Designing a minibinder against a Bacillota family 2 glycosyltransferase

The surface this binder covers is a set of beta strands and the helices and loops around them, on a glycosyltransferase family 2 protein from Bacillota (the sequence may be just one domain). The 77-residue binder pairs two of its own strands with the target's and lays two helices alongside. Every structure and binding effect here is computed rather than measured.

Target: MSENKEPLVTTVITTYKRKPEIVKRALDSIVGQTYDNIEIFVVNDCPTDKKLIEDLKNMIASSSGDRTVHYIVVEKNGGACRARNIALEKAKGKYFACLDDDDEWLPKKIELQVRALEEHPDAVIAYCNAVIRYADIGKETVRFNKKTK

Starting binder: MTEKELKKLLKQLKKLIKEAEKKGLDLIVFPLEGVKVDTKKIINFLSEEEEKYKKKNGEYFPFISENLFRLKPKKKQ

Backbone model:
């Protein structure tokens, strides 16, 4: 019988000086994914705002559900690339995905992307425009299609 | 991976996303055969290019939050 596969996906939210309720929307969108085997990093790139550090800690504790969420506060502000690298160096997943702190994923994004990469072992990236963006003009409309090239 | 290879990958991703959008496909995979894959460098390169990115009408960009990356690529035979 084939091995029961549910490969681990490492996800990371990087955040810098963002209201906890905004970061909560991003986190909730990962917690609510239809794909089960996810580890989540939240990397706070603002080590100098003690109240925000604590507010984010409390938000994460109340919002994580059954998911493993690792909260990391960087030693020095270094930007989103450096913050993502912190999670990447600790990642245990077969797959890796990043979410900006003011975006959210649609519920099936990870499930569909993992399925696509599992079906195409020589592929390294699965792109899916299943992201809702709020930062500029509100949310973007996205469509799903399971076909790949 | 060299910087030249990473820039070529970005061009290929942009072209593929544009073609998929025209066909109404919202999920695509990107094979990278015959090239030594360094997924960490790909992630870092795309992250840096996204930070430089200015929104342009009609240009397709592979935003980091839209991609799932294989960290443990298949072994080259």
């Amino acid at each position: 019988m084939s091995e029961n596969k549910e490969p681990l996906v490492t996800t990371v939210i990087t955040t810098y000086k963002r209201k906890p309720e905004i970061v909560k929307r991003a986190l909730d969108s990962i917690v609510g994914q239809t794909y089960d085997n996810i580890e989540i990093f939240v990397v706070n790139d603002c080590p100098t705002d003690k109240k925000l550090i604590e507010d984010l800690k409390n938000m994460i504790a109340s919002s994580s559900g059954d998911r493993t969420v690792h909260y990391i506060v960087v030693e020095k502000n270094g930007g989103a690339c450096r913050a993502r690298n912190i999670a990447l160096e600790k990642a245990k997943g077969k797959y890796f995905a990043c979410l900006d702190d003011d975006d959210e994923w649609l519920p099936k994004k990870i499930e569909l992307q993992v399925r696509a990469l599992e079906e195409h072992p020589d592929a390294v990236i699965a792109y899916c425009n299943a992201v809702i963006r709020y930062a500029d003009i509100g949310k973007e409309t996205v469509r799903f299609n399971k076909k790949t090239k | 991976m060299t910087e030249k290879e990473l820039k070529k990958l970005l061009k290929q991703l942009k072209k593929l996303i544009k073609e998929a959008e025209k066909k109404g496909l919202d999920l695509i995979v990107f094979p990278l055969e015959g090239v030594k894959v360094d997924t960490k460098k790909i992630i870092n390169f795309l992250s840096e290019e996204e930070e430089k990115y200015k929104k342009k009408n009609g240009e397709y960009f592979p935003f980091i939050s839209e991609n799932l990356f294989r960290l443990k690529p298949k072994k080259k035979q």

Each step changes the binder and is compared with the parent, meaning the best design so far.

For the E66L and K74L variant, predicted affinity relative to the parent falls. The binder's loop residue E66 makes a salt bridge to the target's R133 and a hydrogen bond to Y127. Leucine keeps the backbone bonds and reaches A130 and F144, but can make neither polar contact. Position 74 has no lasting contact either way, so the lost glutamate is the likelier cause.

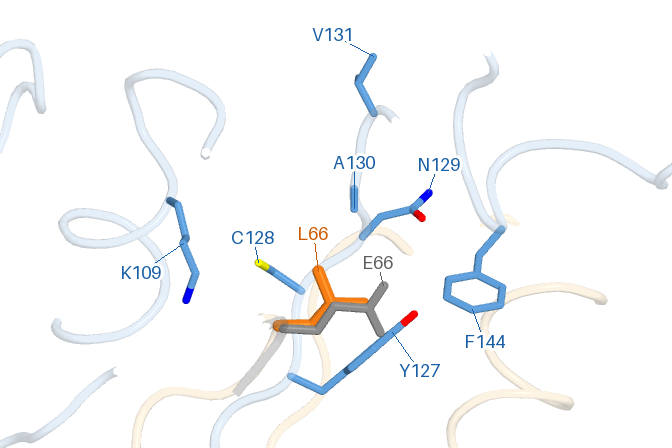
E66L near the target's Y127, A130 and F144, with the old side chain gray, the new one orange and target residues blue. Dashes in these pictures mark polar contacts in a single prediction; some don't hold up in repeat predictions, and the text doesn't count them.

Where P31T and I64M are made, the binder's predicted affinity climbs. Both are loop positions. Threonine rests against the target's D122 as proline does, while the longer, flexible methionine adds R84 to isoleucine's contact with C98. The binder's E50 and K54 also gain salt bridges to R84 and D100. Neither change can take sole credit, and both go into the new parent.

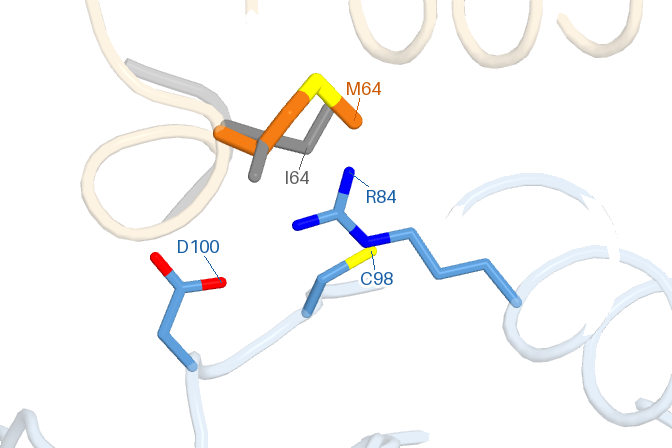
I64M beside the target's R84, C98 and D100.

Modelled binding by the T31P and L68I variant trails that of the parent. L68, on the binder's second strand, nestles among the target's Y95, Q113, V114 and L117. Isoleucine branches closer to the backbone and trades V114 and L117 for V9, A97 and A126, perhaps a poorer fit. Restoring proline keeps the D122 contact but could also contribute.

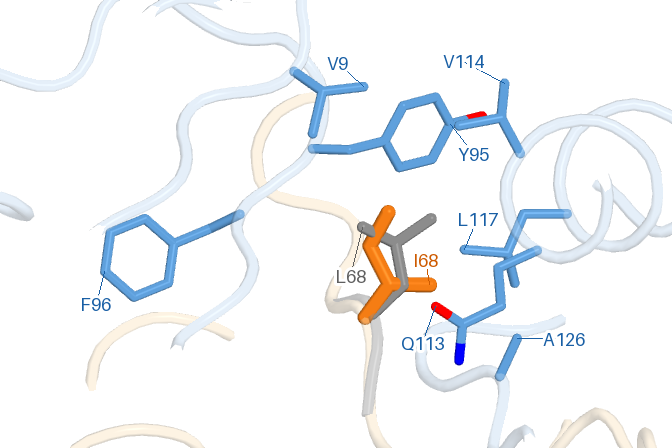
L68I among the target's V9, Y95, Q113, V114 and L117.

Should I17M and L71I be made, recognition of the target is expected to deteriorate. Methionine in the binder's first helix still touches the target's Y127. Isoleucine, just past the second strand, retains L88, Y95 and F96 and adds G93. These contacts don't explain the drop.

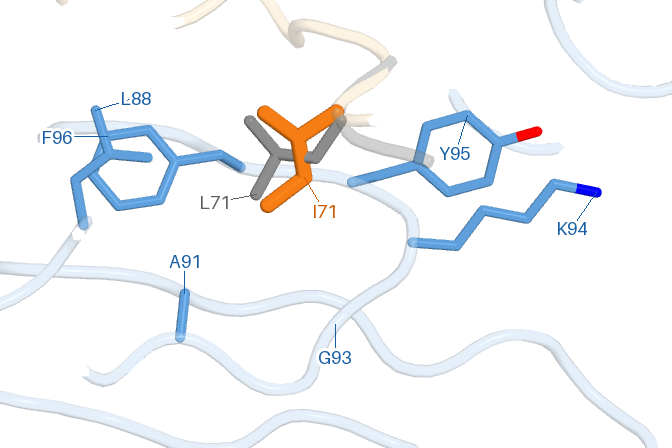
L71I next to the target's L88, G93, Y95 and F96.

Think of L32F with F69Y as a predicted upgrade to binding. Loop position 32 only grazes the target's V124 with either side chain. On the second strand, tyrosine keeps phenylalanine's backbone bond to F96 and its packing against F96 and I125. Elsewhere, the binder's F30 gains packing on V124 and S65 bonds to D103, so the benefit may be indirect. Both changes carry forward.

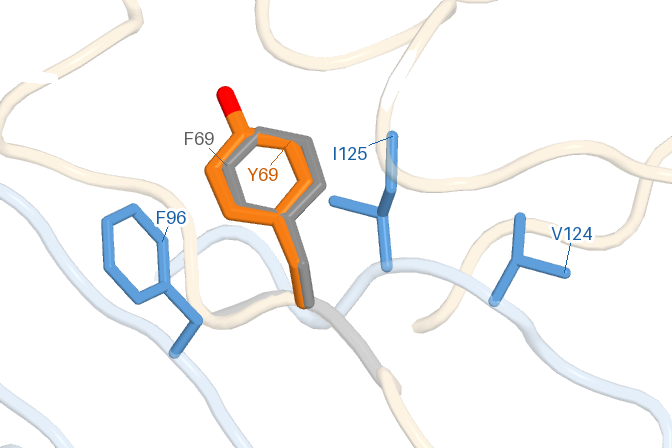
F69Y with the target's F96, V124 and I125.

For the I28A and T31P variant, computed affinity falls sharply. I28, on the binder's first strand, both pairs with the backbone of the target's Y127 and packs against that residue. Alanine keeps only the pairing, and the binder's nearby D26 loses side-chain contact with N129. Leaving the tyrosine less covered is a plausible cost, though proline also loosens the contact with D122.

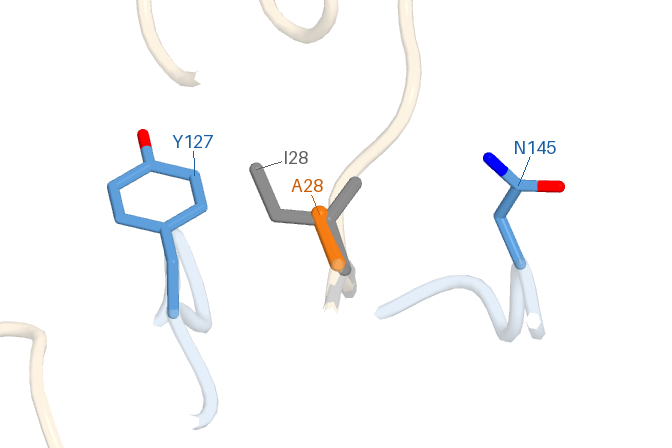
I28A near the target's Y127 and N145.

Where L13S and L27F are made, predicted affinity drops a long way. The binder's L27, on the first strand, touches the target's L112, Q113, A116 and C128. Phenylalanine keeps only the last two, suggesting that a rigid ring suits this spot poorly. Serine in the first helix also gives up leucine's faint contact with I125.

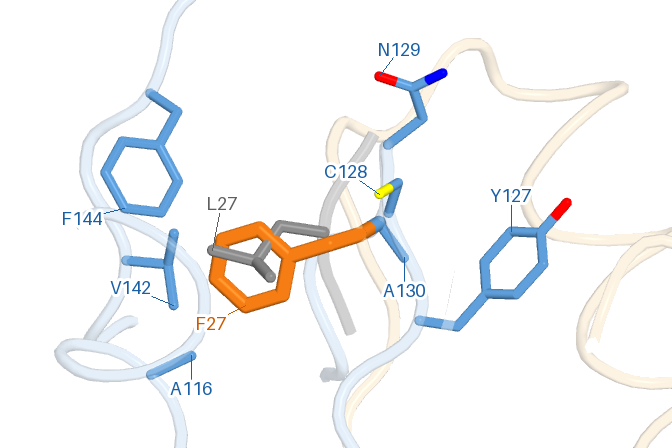
L27F by the target's A116, C128 and F144.

Modelled binding by the I17V and E48R variant resembles that of the parent, which stays in place. Valine still reaches the target's Y127, and arginine in the binder's second helix merely brushes C81, where glutamate packs. Neither the shorter side chain nor the reversed charge appears to matter much in this pairing.

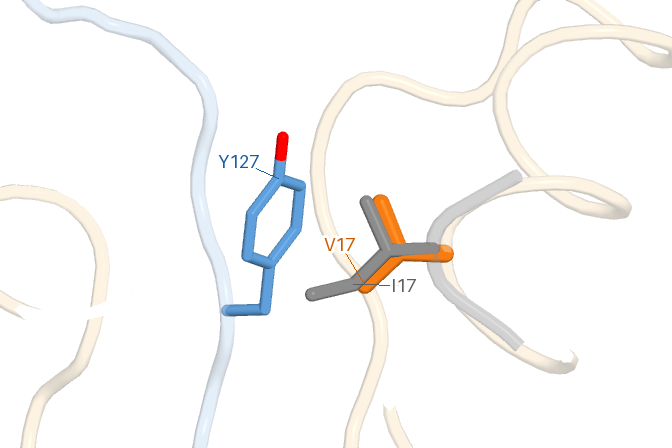
I17V facing the target's Y127.

Should L46H and M64L be made, recognition is predicted to deteriorate badly. Leucine at 64 keeps the target's R84 and adds C98. L46, in the binder's second helix, only skims I125, and histidine loses even that. So small a contact hardly explains the size of the effect, but a polar ring might disturb how this helix sits, and the binder's neighbouring S47 does lose C81.

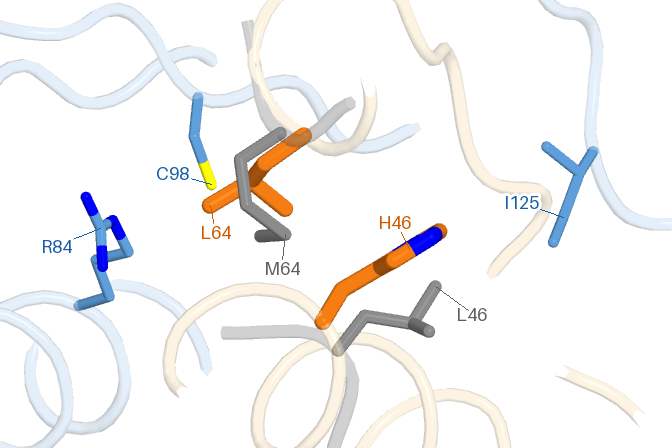
M64L and L46H with the target's R84, C98 and I125.

Think of P62A with L68A as a predicted downgrade. Alanine at 68 retains the backbone pairing with the target's A126 and touches Q113, but is too short for Y95, V114 and L117. That probably leaves the hydrophobic pocket underfilled. The binder's loop also loses P62's contact with R133, so the cost may be shared.

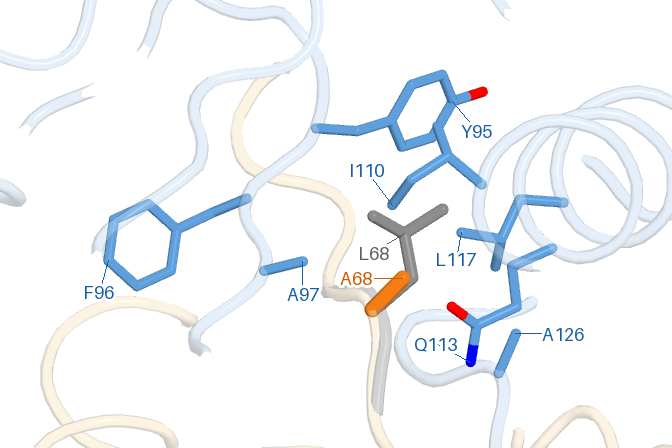
L68A among the target's Y95, Q113, L117 and A126.

For the L46H and K54Q variant, predicted affinity falls steeply. The model cannot place this binder with confidence, so there are no new contacts to read. Glutamine lacks the charge behind K54's salt bridge to the target's D100. Histidine at 46 now features in two large losses with different partners, which makes it the leading suspect.

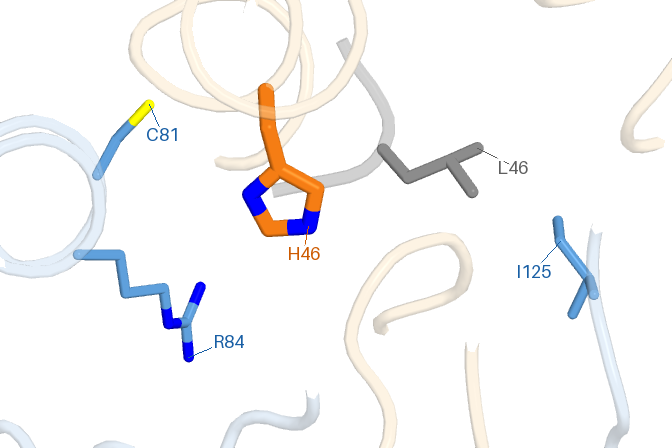
L46H laid onto the parent's pose, near the target's C81, R84 and I125.

Where I28V and R70N are made, computed affinity climbs. Valine, unlike alanine, preserves the packing on the target's Y127. On the binder's second strand, R70 makes many contacts but puts a positive charge near the target's K94. Asparagine gives up several of them, yet removes that repulsion, still packs on Y95 and V124, and hydrogen bonds to the backbone of P121 and A123. A compact, neutral polar group may suit this site better, though valine could contribute too. This pair becomes the parent.

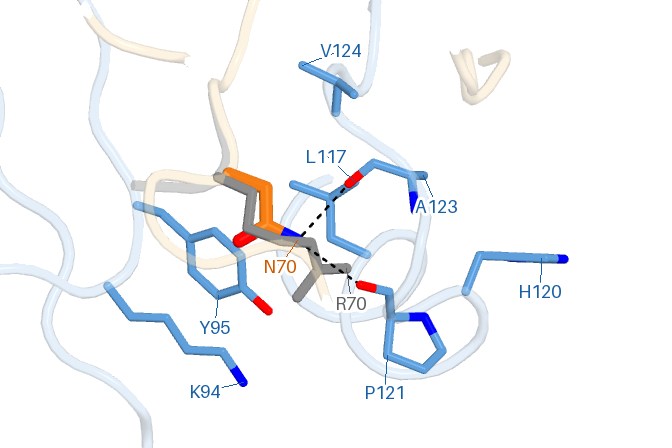
R70N among the target's K94, Y95, P121, A123 and V124.

Modelled binding by the M64L and S65D variant is about level with the parent's, and neither change is kept. Leucine only lightly touches the target's R84 and C98. Aspartate loses serine's hydrogen bond to D103 and sits near two acids, D100 and D103, but keeps the backbone bonds and adds packing on L99 and D100, which may compensate. Leucine at 64 seems tolerable here, pointing again to L46H in the earlier pairing.

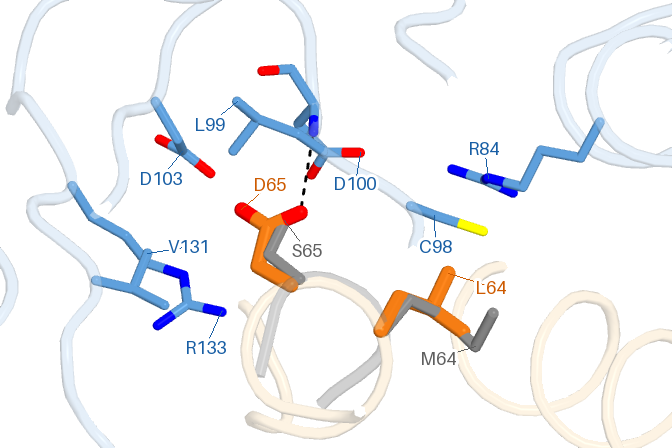
S65D and M64L near the target's R84, C98, D100 and D103.

Should L13M and L68S be made, recognition is expected to deteriorate. Methionine keeps the contact with the target's I125. Serine hydrogen bonds to K109 and Q113 but abandons Y95, V114 and L117. Isoleucine, alanine and serine at 68 all lose the last two, and all appear in variants predicted to be weaker, suggesting that leucine's reach matters.

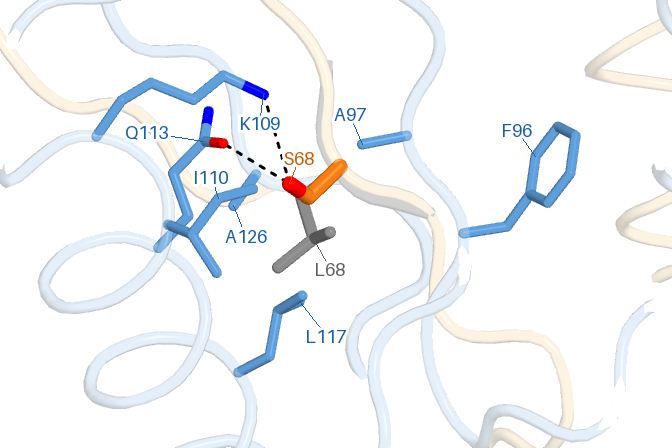
L68S with the target's K109, Q113, L117 and A126.

Think of E66D with N70I as a computed downgrade. Aspartate keeps the salt bridge to the target's R133, but the shorter residue loses packing on C128 and V131 and a backbone bond to K109. Isoleucine adds contact with K94 but cannot replace asparagine's hydrogen bonds to P121 and A123. Either loss could be responsible.

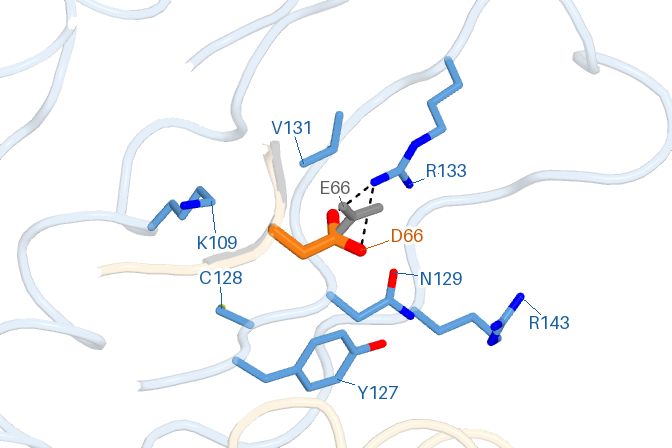
E66D near the target's K109, C128, V131 and R133.

For the N67V and N70I variant, predicted affinity falls sharply. Valine on the binder's second strand keeps the target's I125 and adds Y127, while isoleucine again forfeits the bonds to P121 and A123. In both N70I variants, the binder's D26 also loses side-chain contact with N129. Extra hydrophobic contact appears not to repay the missing polar bonds, though it is unclear why this pair fares so much worse.

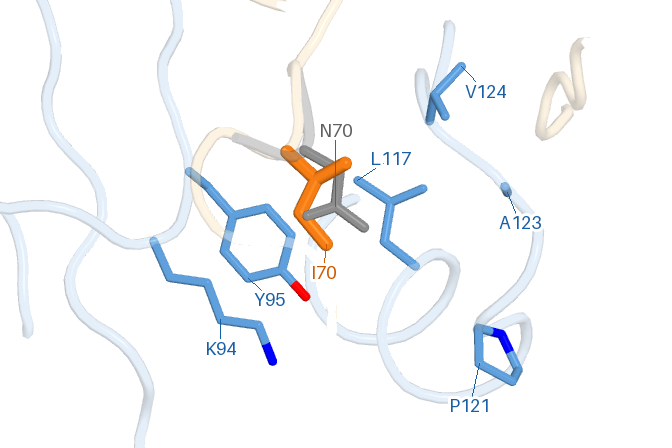
N70I beside the target's K94, Y95, P121, A123 and V124.

The best design overall is the parent established by I28V and R70N, which also carries P31T, L32F, I64M and F69Y. It is predicted to bind far better than the starting design, and its interface is modelled with confidence.

Final binder: MTEKELKKLLKQLKKLIKEAEKKGLDLVVFTFEGVKVDTKKIINFLSEEEEKYKKKNGEYFPFMSENLYNLKPKKKQ

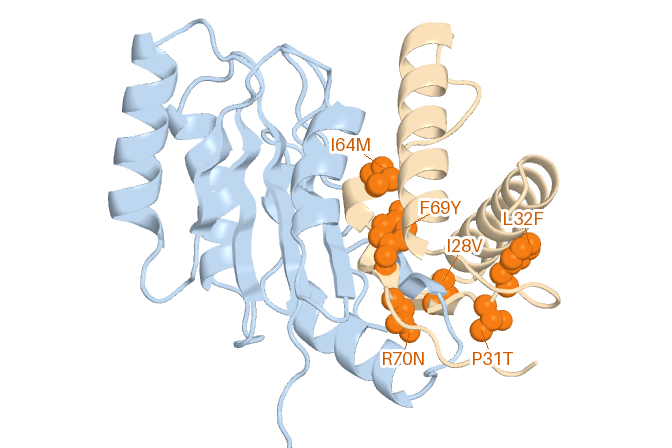
The whole final complex, with the target pale blue, the binder pale orange and side chains that differ from the start as orange spheres.

The predictions favor a binder whose strands, around positions 28 to 30 and 68 to 70, pair with the target's V124 to Y127 and F96, with well-fitted hydrophobic side chains along them. That means leucine at 27 against L112 and A116, valine or isoleucine at 28 over Y127, leucine at 68 reaching V114 and L117, and an aromatic at 69 against F96 and I125. Around this core they favor glutamate at 66 for its charge toward R133 and its reach to V131, asparagine at 70 for the backbone of P121 and A123, methionine or perhaps leucine at 64 near R84, and threonine at 31 by D122. Leucine at 46 looks worth keeping despite its slight contact.

Since changes come in pairs, single-residue advice is an inference. With that caveat, the predictions argue against histidine at 46, alanine at 28, a bulky ring at 27, small or beta-branched residues at 68, and hydrophobic replacements for the polar side chains at 66 and 70.